# Minibinder edits against an Andreprevotia antitoxin domain protein

The site posed a problem of mixed chemistry: a binder had to cover a helical surface of leucine, alanine and methionine while accommodating the histidines and charged groups around it. The target was the antitoxin Xre/MbcA/ParS-like toxin-binding domain-containing protein from Andreprevotia. All structures and binding effects here were computed, not measured.

Target sequence: MAHHLKILRIAQELDEQLADQPELRAELMMLAENAPHELLPWLNVVEHAESVLGDLHSAVAWFRNPESTLNGATPASLLYQPDGVELAQTILTKMQQKKRF

Starting minibinder, 89 residues: SKKKKFMKAKVKTMLKTVKKLIKKLEKDPKDEEGREILKELKELKEIMKEFLDKIDDGPEEKIRFIFRVISAIYPDLVEEYRRYRRRRR

In silico complex, binder last:
């Protein structure tokens, strides 16, 4: 599947997947309004998380739950940081490498 | 209402361009890369049409989110098309 097609599908499904996560949903909406140039990079992070974790539900769960490499902070907290996309992608790449073993 | 008018106008303009690029590729789809770009343009076209069809009745927050997604993908896909054209000329 072409990269943009996966991103478009994720964007359409994400509203339903965040229905029980109103705080994360609000943060994503604020990102889209206040930093629109960051929207596509973060949707790429979601796509990567879906690929590593198996489905979009698991990707959303990863965002909302404490992450050991972040000293107990959630990946969602990275939405507020300038290097957040890079760090999130690094975490997911390391998770992907560990699953091979 | 004023925000909806703005979003409609922007998406209609983008849709016109996407339709034009589709017609150009359908006349001369030369390889797998061109066929993949065509597939992406057609999907973006359908999402833009659905957006315009549903904008007056949908929840405003969801409509604004989809508008931002369209606005982010559109320039990236147009640039991918332009790079494809340059490599083949």

The binder met the target with its second and third helices. Below, target residues are labelled as such, and all others belong to the binder.

Mutant 1. E61Q+I73A was expected to weaken the complex greatly relative to the starting design. In helix 3, E61 had formed a salt bridge with target R25, and I73 had covered target H4, I7 and L8. The edits removed a charge and most of a hydrophobic side chain, and no reliable complex emerged.

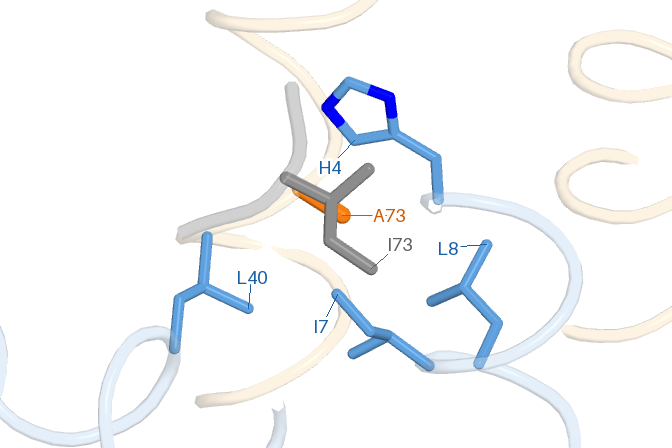
I73A near target H4, I7, L8 and L40, with the old side chain gray, the new one orange and target residues blue. Here and below, any dashes link polar atoms that lie close in one sampled model; some don't hold up in repeat predictions, and the text doesn't count them.

Mutant 2. F65V+D76W was worth a look because it severely impaired predicted binding. F65 had rested among target A11, L28, M29 and A32, whereas D76 only grazed the target. The binder could not be placed with confidence, plausibly because valine was too small to replace the ring.

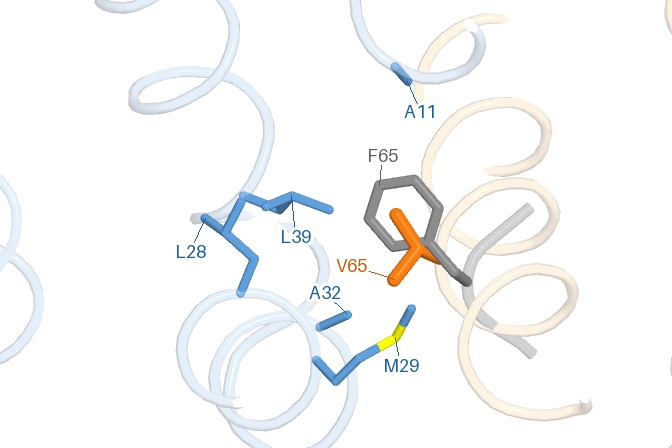
F65V with target A11, L28, M29, A32 and L39.

Mutant 3. Predicted affinity after E40R+K62R stood far below that of the starting design. E40, in helix 2, had hydrogen-bonded to the backbone and side chain of target H4, while K62 had only brushed target D15. No dependable binding mode remained, perhaps because arginine could not take over as a hydrogen-bond acceptor.

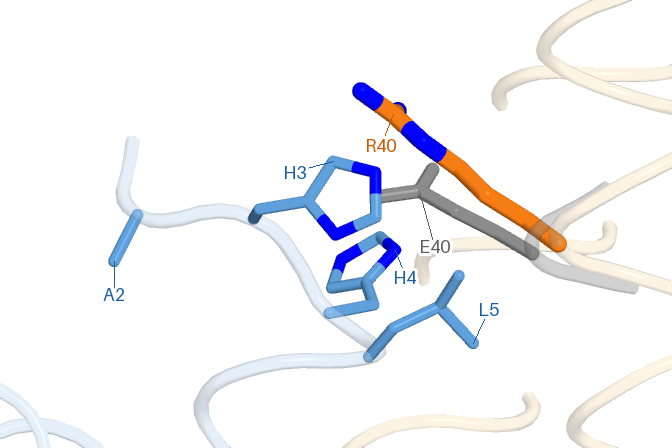
E40R with target A2, H3, H4 and L5.

Mutant 4. The E36K+E40L mutant showed sharply reduced binding in the model. E36 had scarcely reached target A2, so losing the E40 hydrogen bonds seemed the likelier cause. The modelled complex was too uncertain to confirm this.

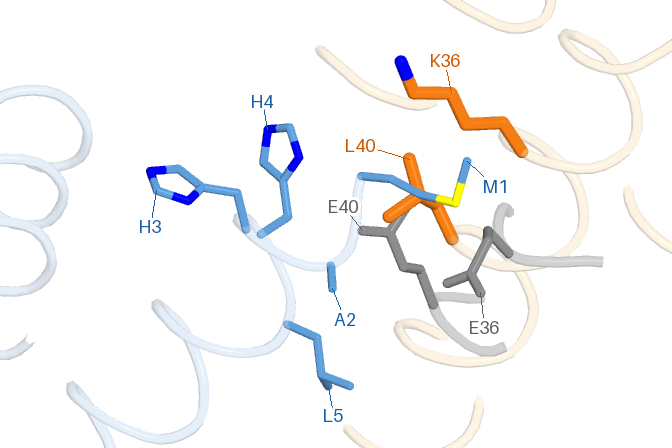
E40L and E36K with target M1 through L5.

Mutant 5. As far as predicted binding went, E43A+I73V was beneficial. A43 retained little of the glutamate's contact with target L5, and V73 stayed against target H4 and L8 but left target I7. Elsewhere, L44 reached target L8, L77 met target H4 and E50 hydrogen-bonded to target Q12, although F65 and R68 lost some contact. The smaller side chains may have let the helices settle differently. Both edits were carried forward.

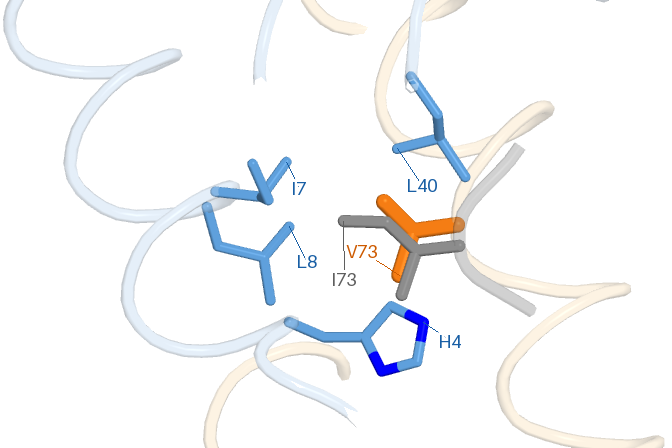
I73V with target H4, I7, L8 and L40.

Mutant 6. I47A+V69L was expected to leave the complex much weaker than that of the best design so far. A47 lost the isoleucine's hold on target L8 and Q12. L69 reached target L8 as well as A11, but L44 and V73 came off that leucine and E50 lost its hydrogen bond. Added bulk on helix 3 apparently could not replace packing from helix 2.

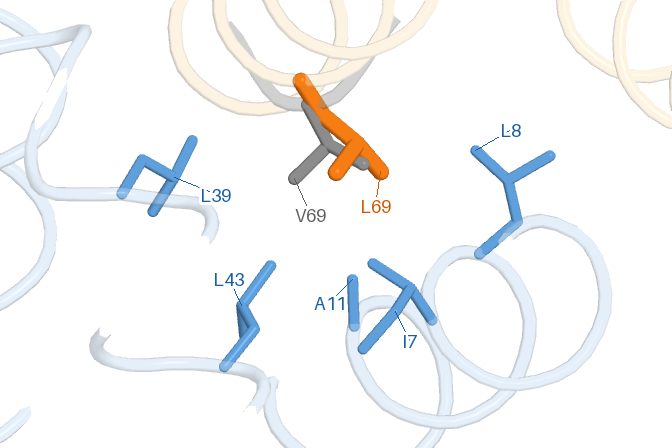
V69L with target I7, L8, A11, L39 and L43.

Mutant 7. E61W+A72L+L77H was of interest because it greatly impaired modelled binding. The binder shifted: W61 exchanged the salt bridge to target R25 for a patch around target L18, V46 and E47, L72 met target I10, and H77 made no stable contact. E40 also lost its bond to the target H4 backbone, suggesting that the new contacts displaced better ones.

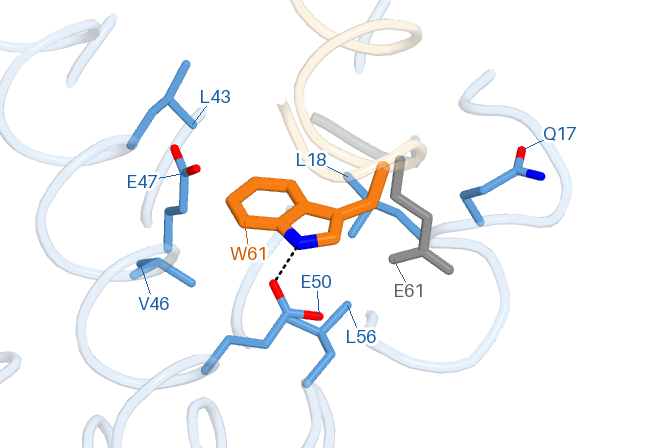
E61W with target L18, V46, E47, E50 and L56, the old binder overlaid on the new pose.

Mutant 8. Computed affinity after L44F+E50R stood far below that of the best design so far. F44 still lay against target L8, but R50 lost the hydrogen bond to target Q12. That loss may have mattered, though the contacts hardly explained so large a drop.

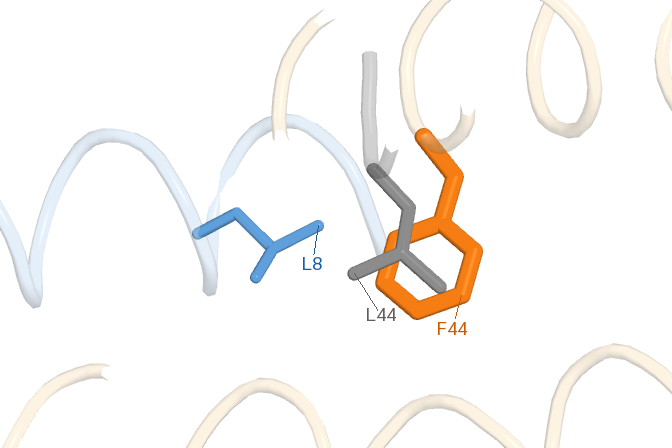
L44F with target L8.

Mutant 9. The L44A+K62E mutant showed greatly reduced predicted binding. A44 nearly let go of target L8, and E62 put a negative charge beside target D15, where lysine had been. Lost packing and repulsion probably outweighed the new contacts of I66 with target A11 and Q12.

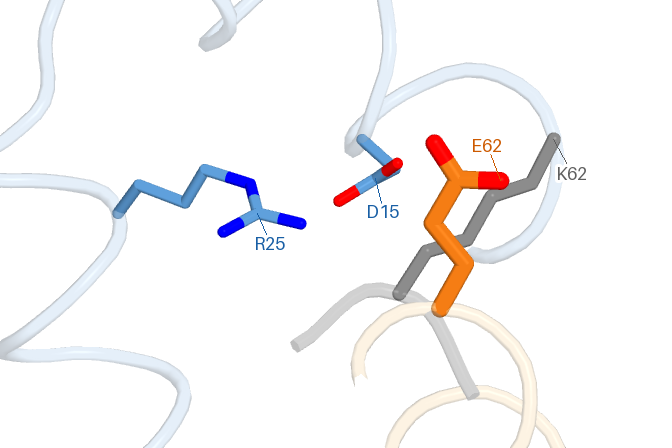
K62E with target D15 and R25.

Mutant 10. For modelled binding, K39M+K62E+R64H was highly detrimental. M39 made fuller contact with target L5, but E62 again sat near the like charge of target D15. H64 stayed on target M29 without the arginine's salt bridge to target E33. The separate effects could not be told apart.

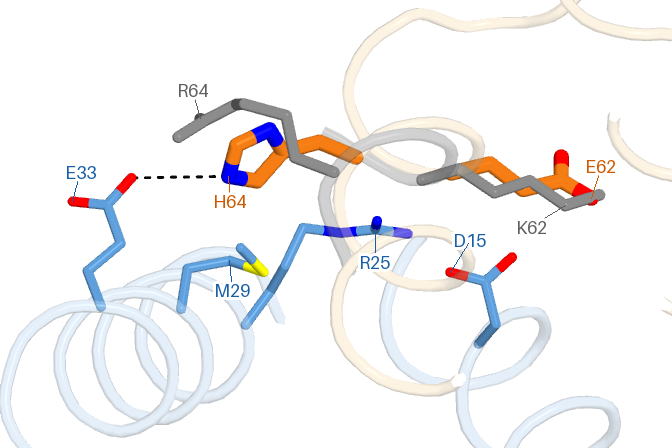
K62E and R64H with target D15, R25, M29 and E33.

Mutant 11. E40M+R64I was expected to weaken the complex severely. M40 still lay along target H4 and L5 but lacked the glutamate's hydrogen bonds to target H3 and H4. Positions 64 and 68 both lost salt bridges to target E33, although K3 gained one. Packing alone seemed insufficient at position 40.

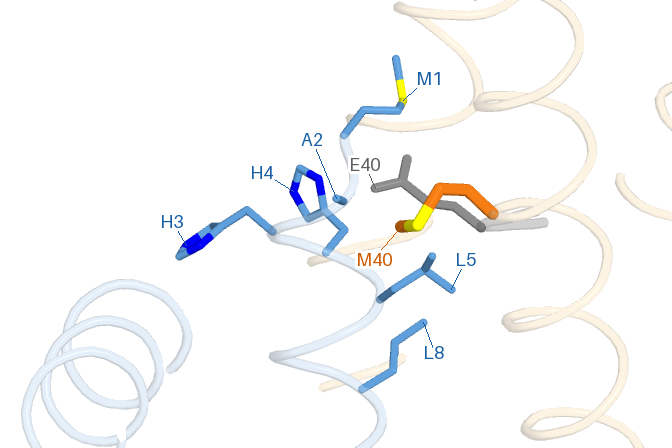
E40M with target M1 through L5 and L8.

Mutant 12. E50Q+G58A+K62D was worth a look because it improved predicted binding. Q50 preserved the hydrogen bond to target Q12, and A58, in a loop, made no lasting target contact. D62 traded the lysine's contact with target D15 for a salt bridge to target R25, while F65 and I66 gained target D15 and V73 gained target L40. Aspartate, shorter than the glutamate tried earlier, may have placed its charge more favorably. All three edits were carried forward.

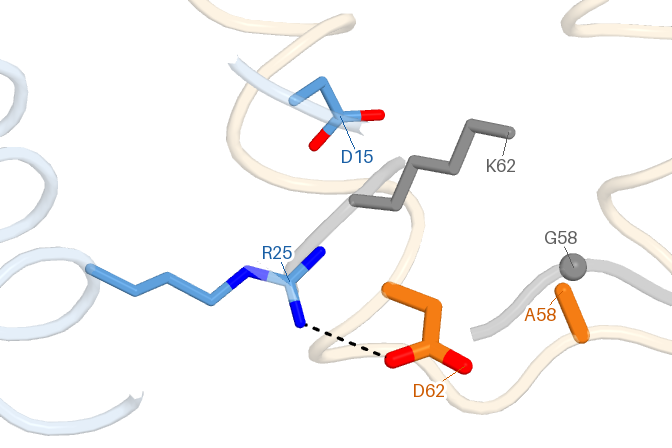
K62D and G58A with target D15 and R25.

Mutant 13. Predicted affinity after D62Q+V73N fell far below that of the best design so far. Q62 lacked the charge that had paired with target R25, and N73 put a polar amide where valine had touched target H4, L8 and L40. Either edit could explain why no convincing complex formed.

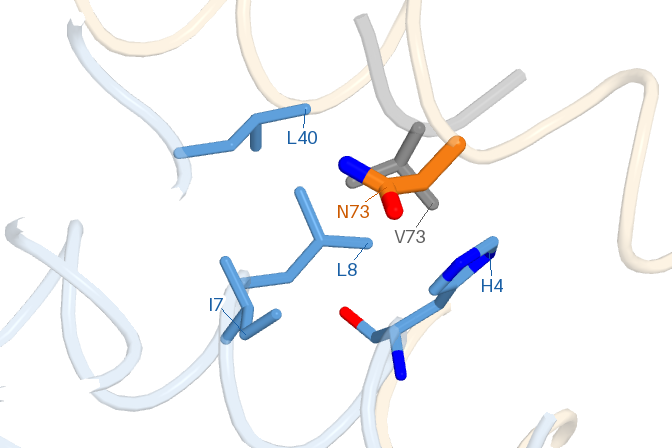
V73N with target H4, I7, L8 and L40.

Mutant 14. The E40S+D76L mutant showed much poorer computed binding. L76 touched target H4 as the aspartate had, but S40 lost the hydrogen bonds to target H3 and H4. Serine was probably too short, and lacked the negative charge that suits the exposed backbone NH groups at the start of a helix.

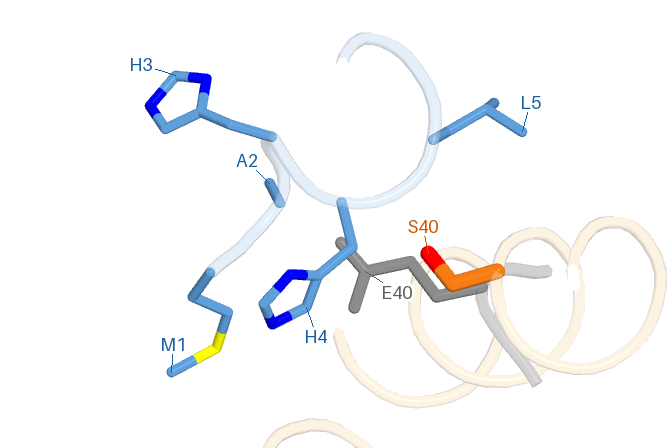
E40S with target M1 through L5.

Mutant 15. In terms of predicted binding, R64M+R68H was beneficial. M64 gave up the salt bridge to target E33 and only skimmed target M29, while H68 covered target M29 as well as A32. That salt bridge was evidently dispensable here, and the compact ring may have suited this nonpolar patch better than arginine. Both edits were carried forward.

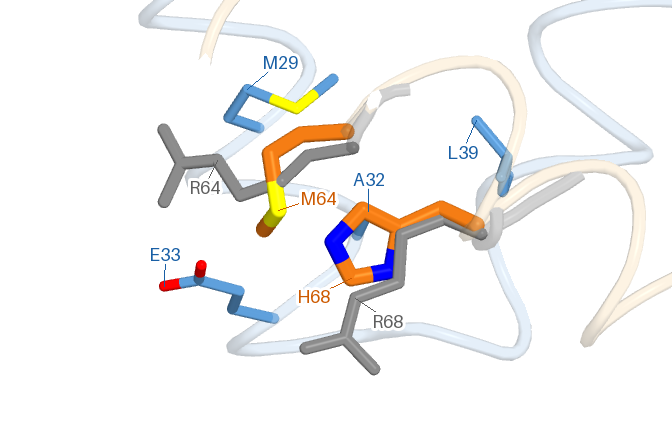
R68H and R64M with target M29, A32, E33 and L39.

Mutant 16. F65W+A72Y was expected to weaken the complex drastically. F65 had by now been surrounded by target A11, L14, D15, L18, L28 and M29, and A72 had rested on target L40. No trustworthy arrangement was found, possibly because one or both larger side chains did not fit.

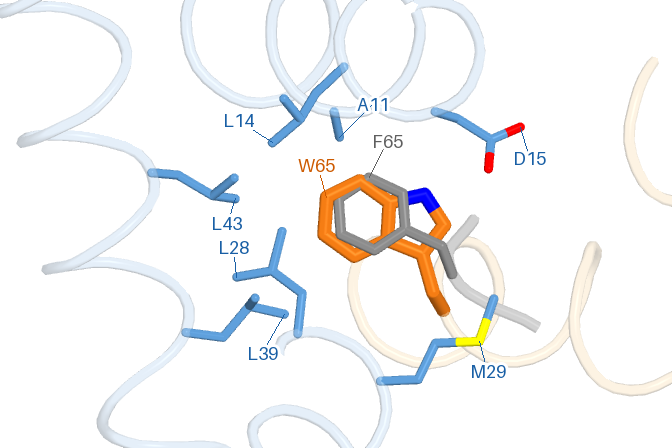
F65W with target A11, L14, D15, L28 and M29.

Mutant 17. E36P+E61F+E80Q was of interest because it impaired predicted binding. F61 lost the backbone hydrogen bond that had linked E61 with target R25. Positions 36 and 80 had made only glancing contacts, though proline may also have disturbed helix 2.

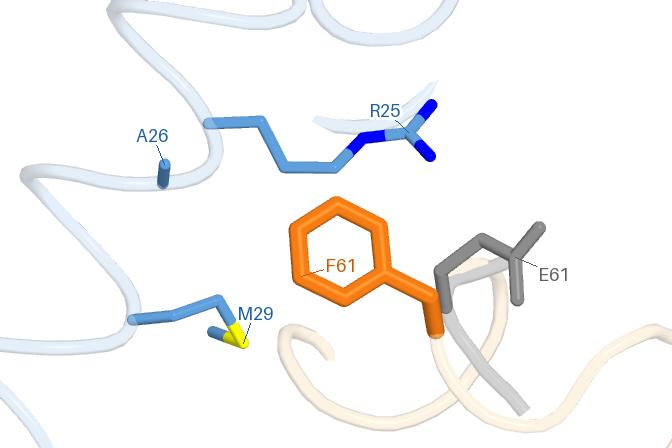
E61F with target R25, A26 and M29.

Mutant 18. Modelled affinity after I47V+I66L+A72Q stood below that of the best design so far. V47 and L66 kept their partners, and Q72 added contact with target L39 and a hydrogen bond to the target P36 backbone. E61 lost its bond with target R25, but the contacts otherwise left the decline unexplained.

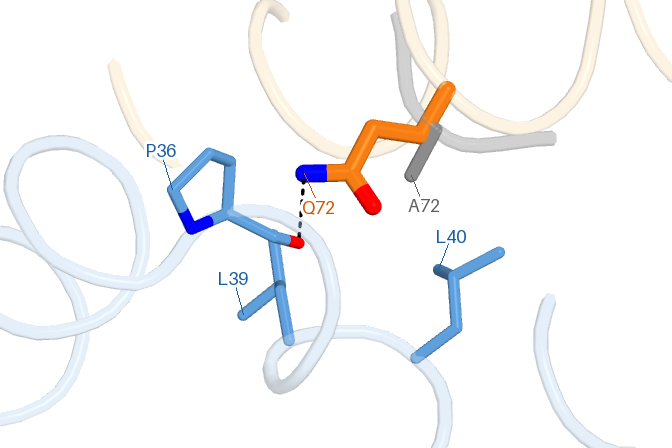
A72Q with target P36, L39 and L40.

Mutant 19. As far as predicted binding went, L44R+F65R+E80H was highly detrimental. Arginines replaced the leucine on target L8 and the phenylalanine in the largely hydrophobic pocket, while E80 had been peripheral. The binder found no well-defined position, probably because burying charge on such surfaces is costly.

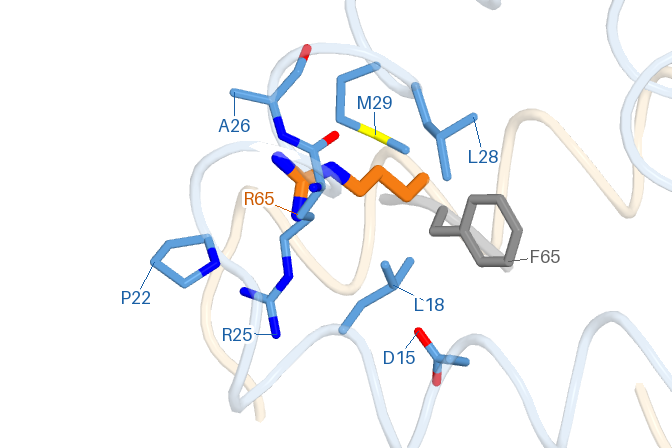
F65R with target D15, L18, R25, L28 and M29, the mutant overlaid on the earlier design's pose.

The best design overall was mutant 15, which carried E43A+E50Q+G58A+K62D+R64M+R68H+I73V and was predicted to bind far better than the starting design.

Final sequence: SKKKKFMKAKVKTMLKTVKKLIKKLEKDPKDEEGREILKELKALKEIMKQFLDKIDDAPEEDIMFIFHVISAVYPDLVEEYRRYRRRRR

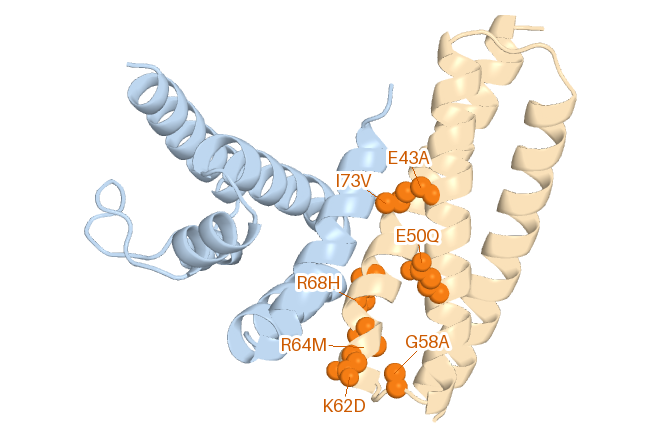
The final complex, with the target pale blue, the binder pale orange and side chains that differ from the start as orange spheres.

Because edits always came in groups, the preferences at single positions remained inferences. On helix 2, the predictions favored glutamate at 40 to accept hydrogen bonds from the target H3 and H4 backbone, aliphatic L44 and I47 over target L8, and a hydrogen-bond partner for target Q12 at 50. On helix 3, they favored phenylalanine at 65 in the hydrophobic pocket, E61 and D62 beside target R25, and H68 over target M29 and A32, accompanied by M64. Modest nonpolar side chains at 69, 72 and 73 completed the surface.

The predictions disfavored mutants that replaced E40, resized or charged F65, put glutamate at 62 next to target D15, cut 44, 47 or 73 down to alanine, or made 73 polar. Every mutant that introduced phenylalanine, tyrosine or tryptophan was also predicted to bind worse, suggesting that this target rewarded close fit and well-placed charge more than added bulk.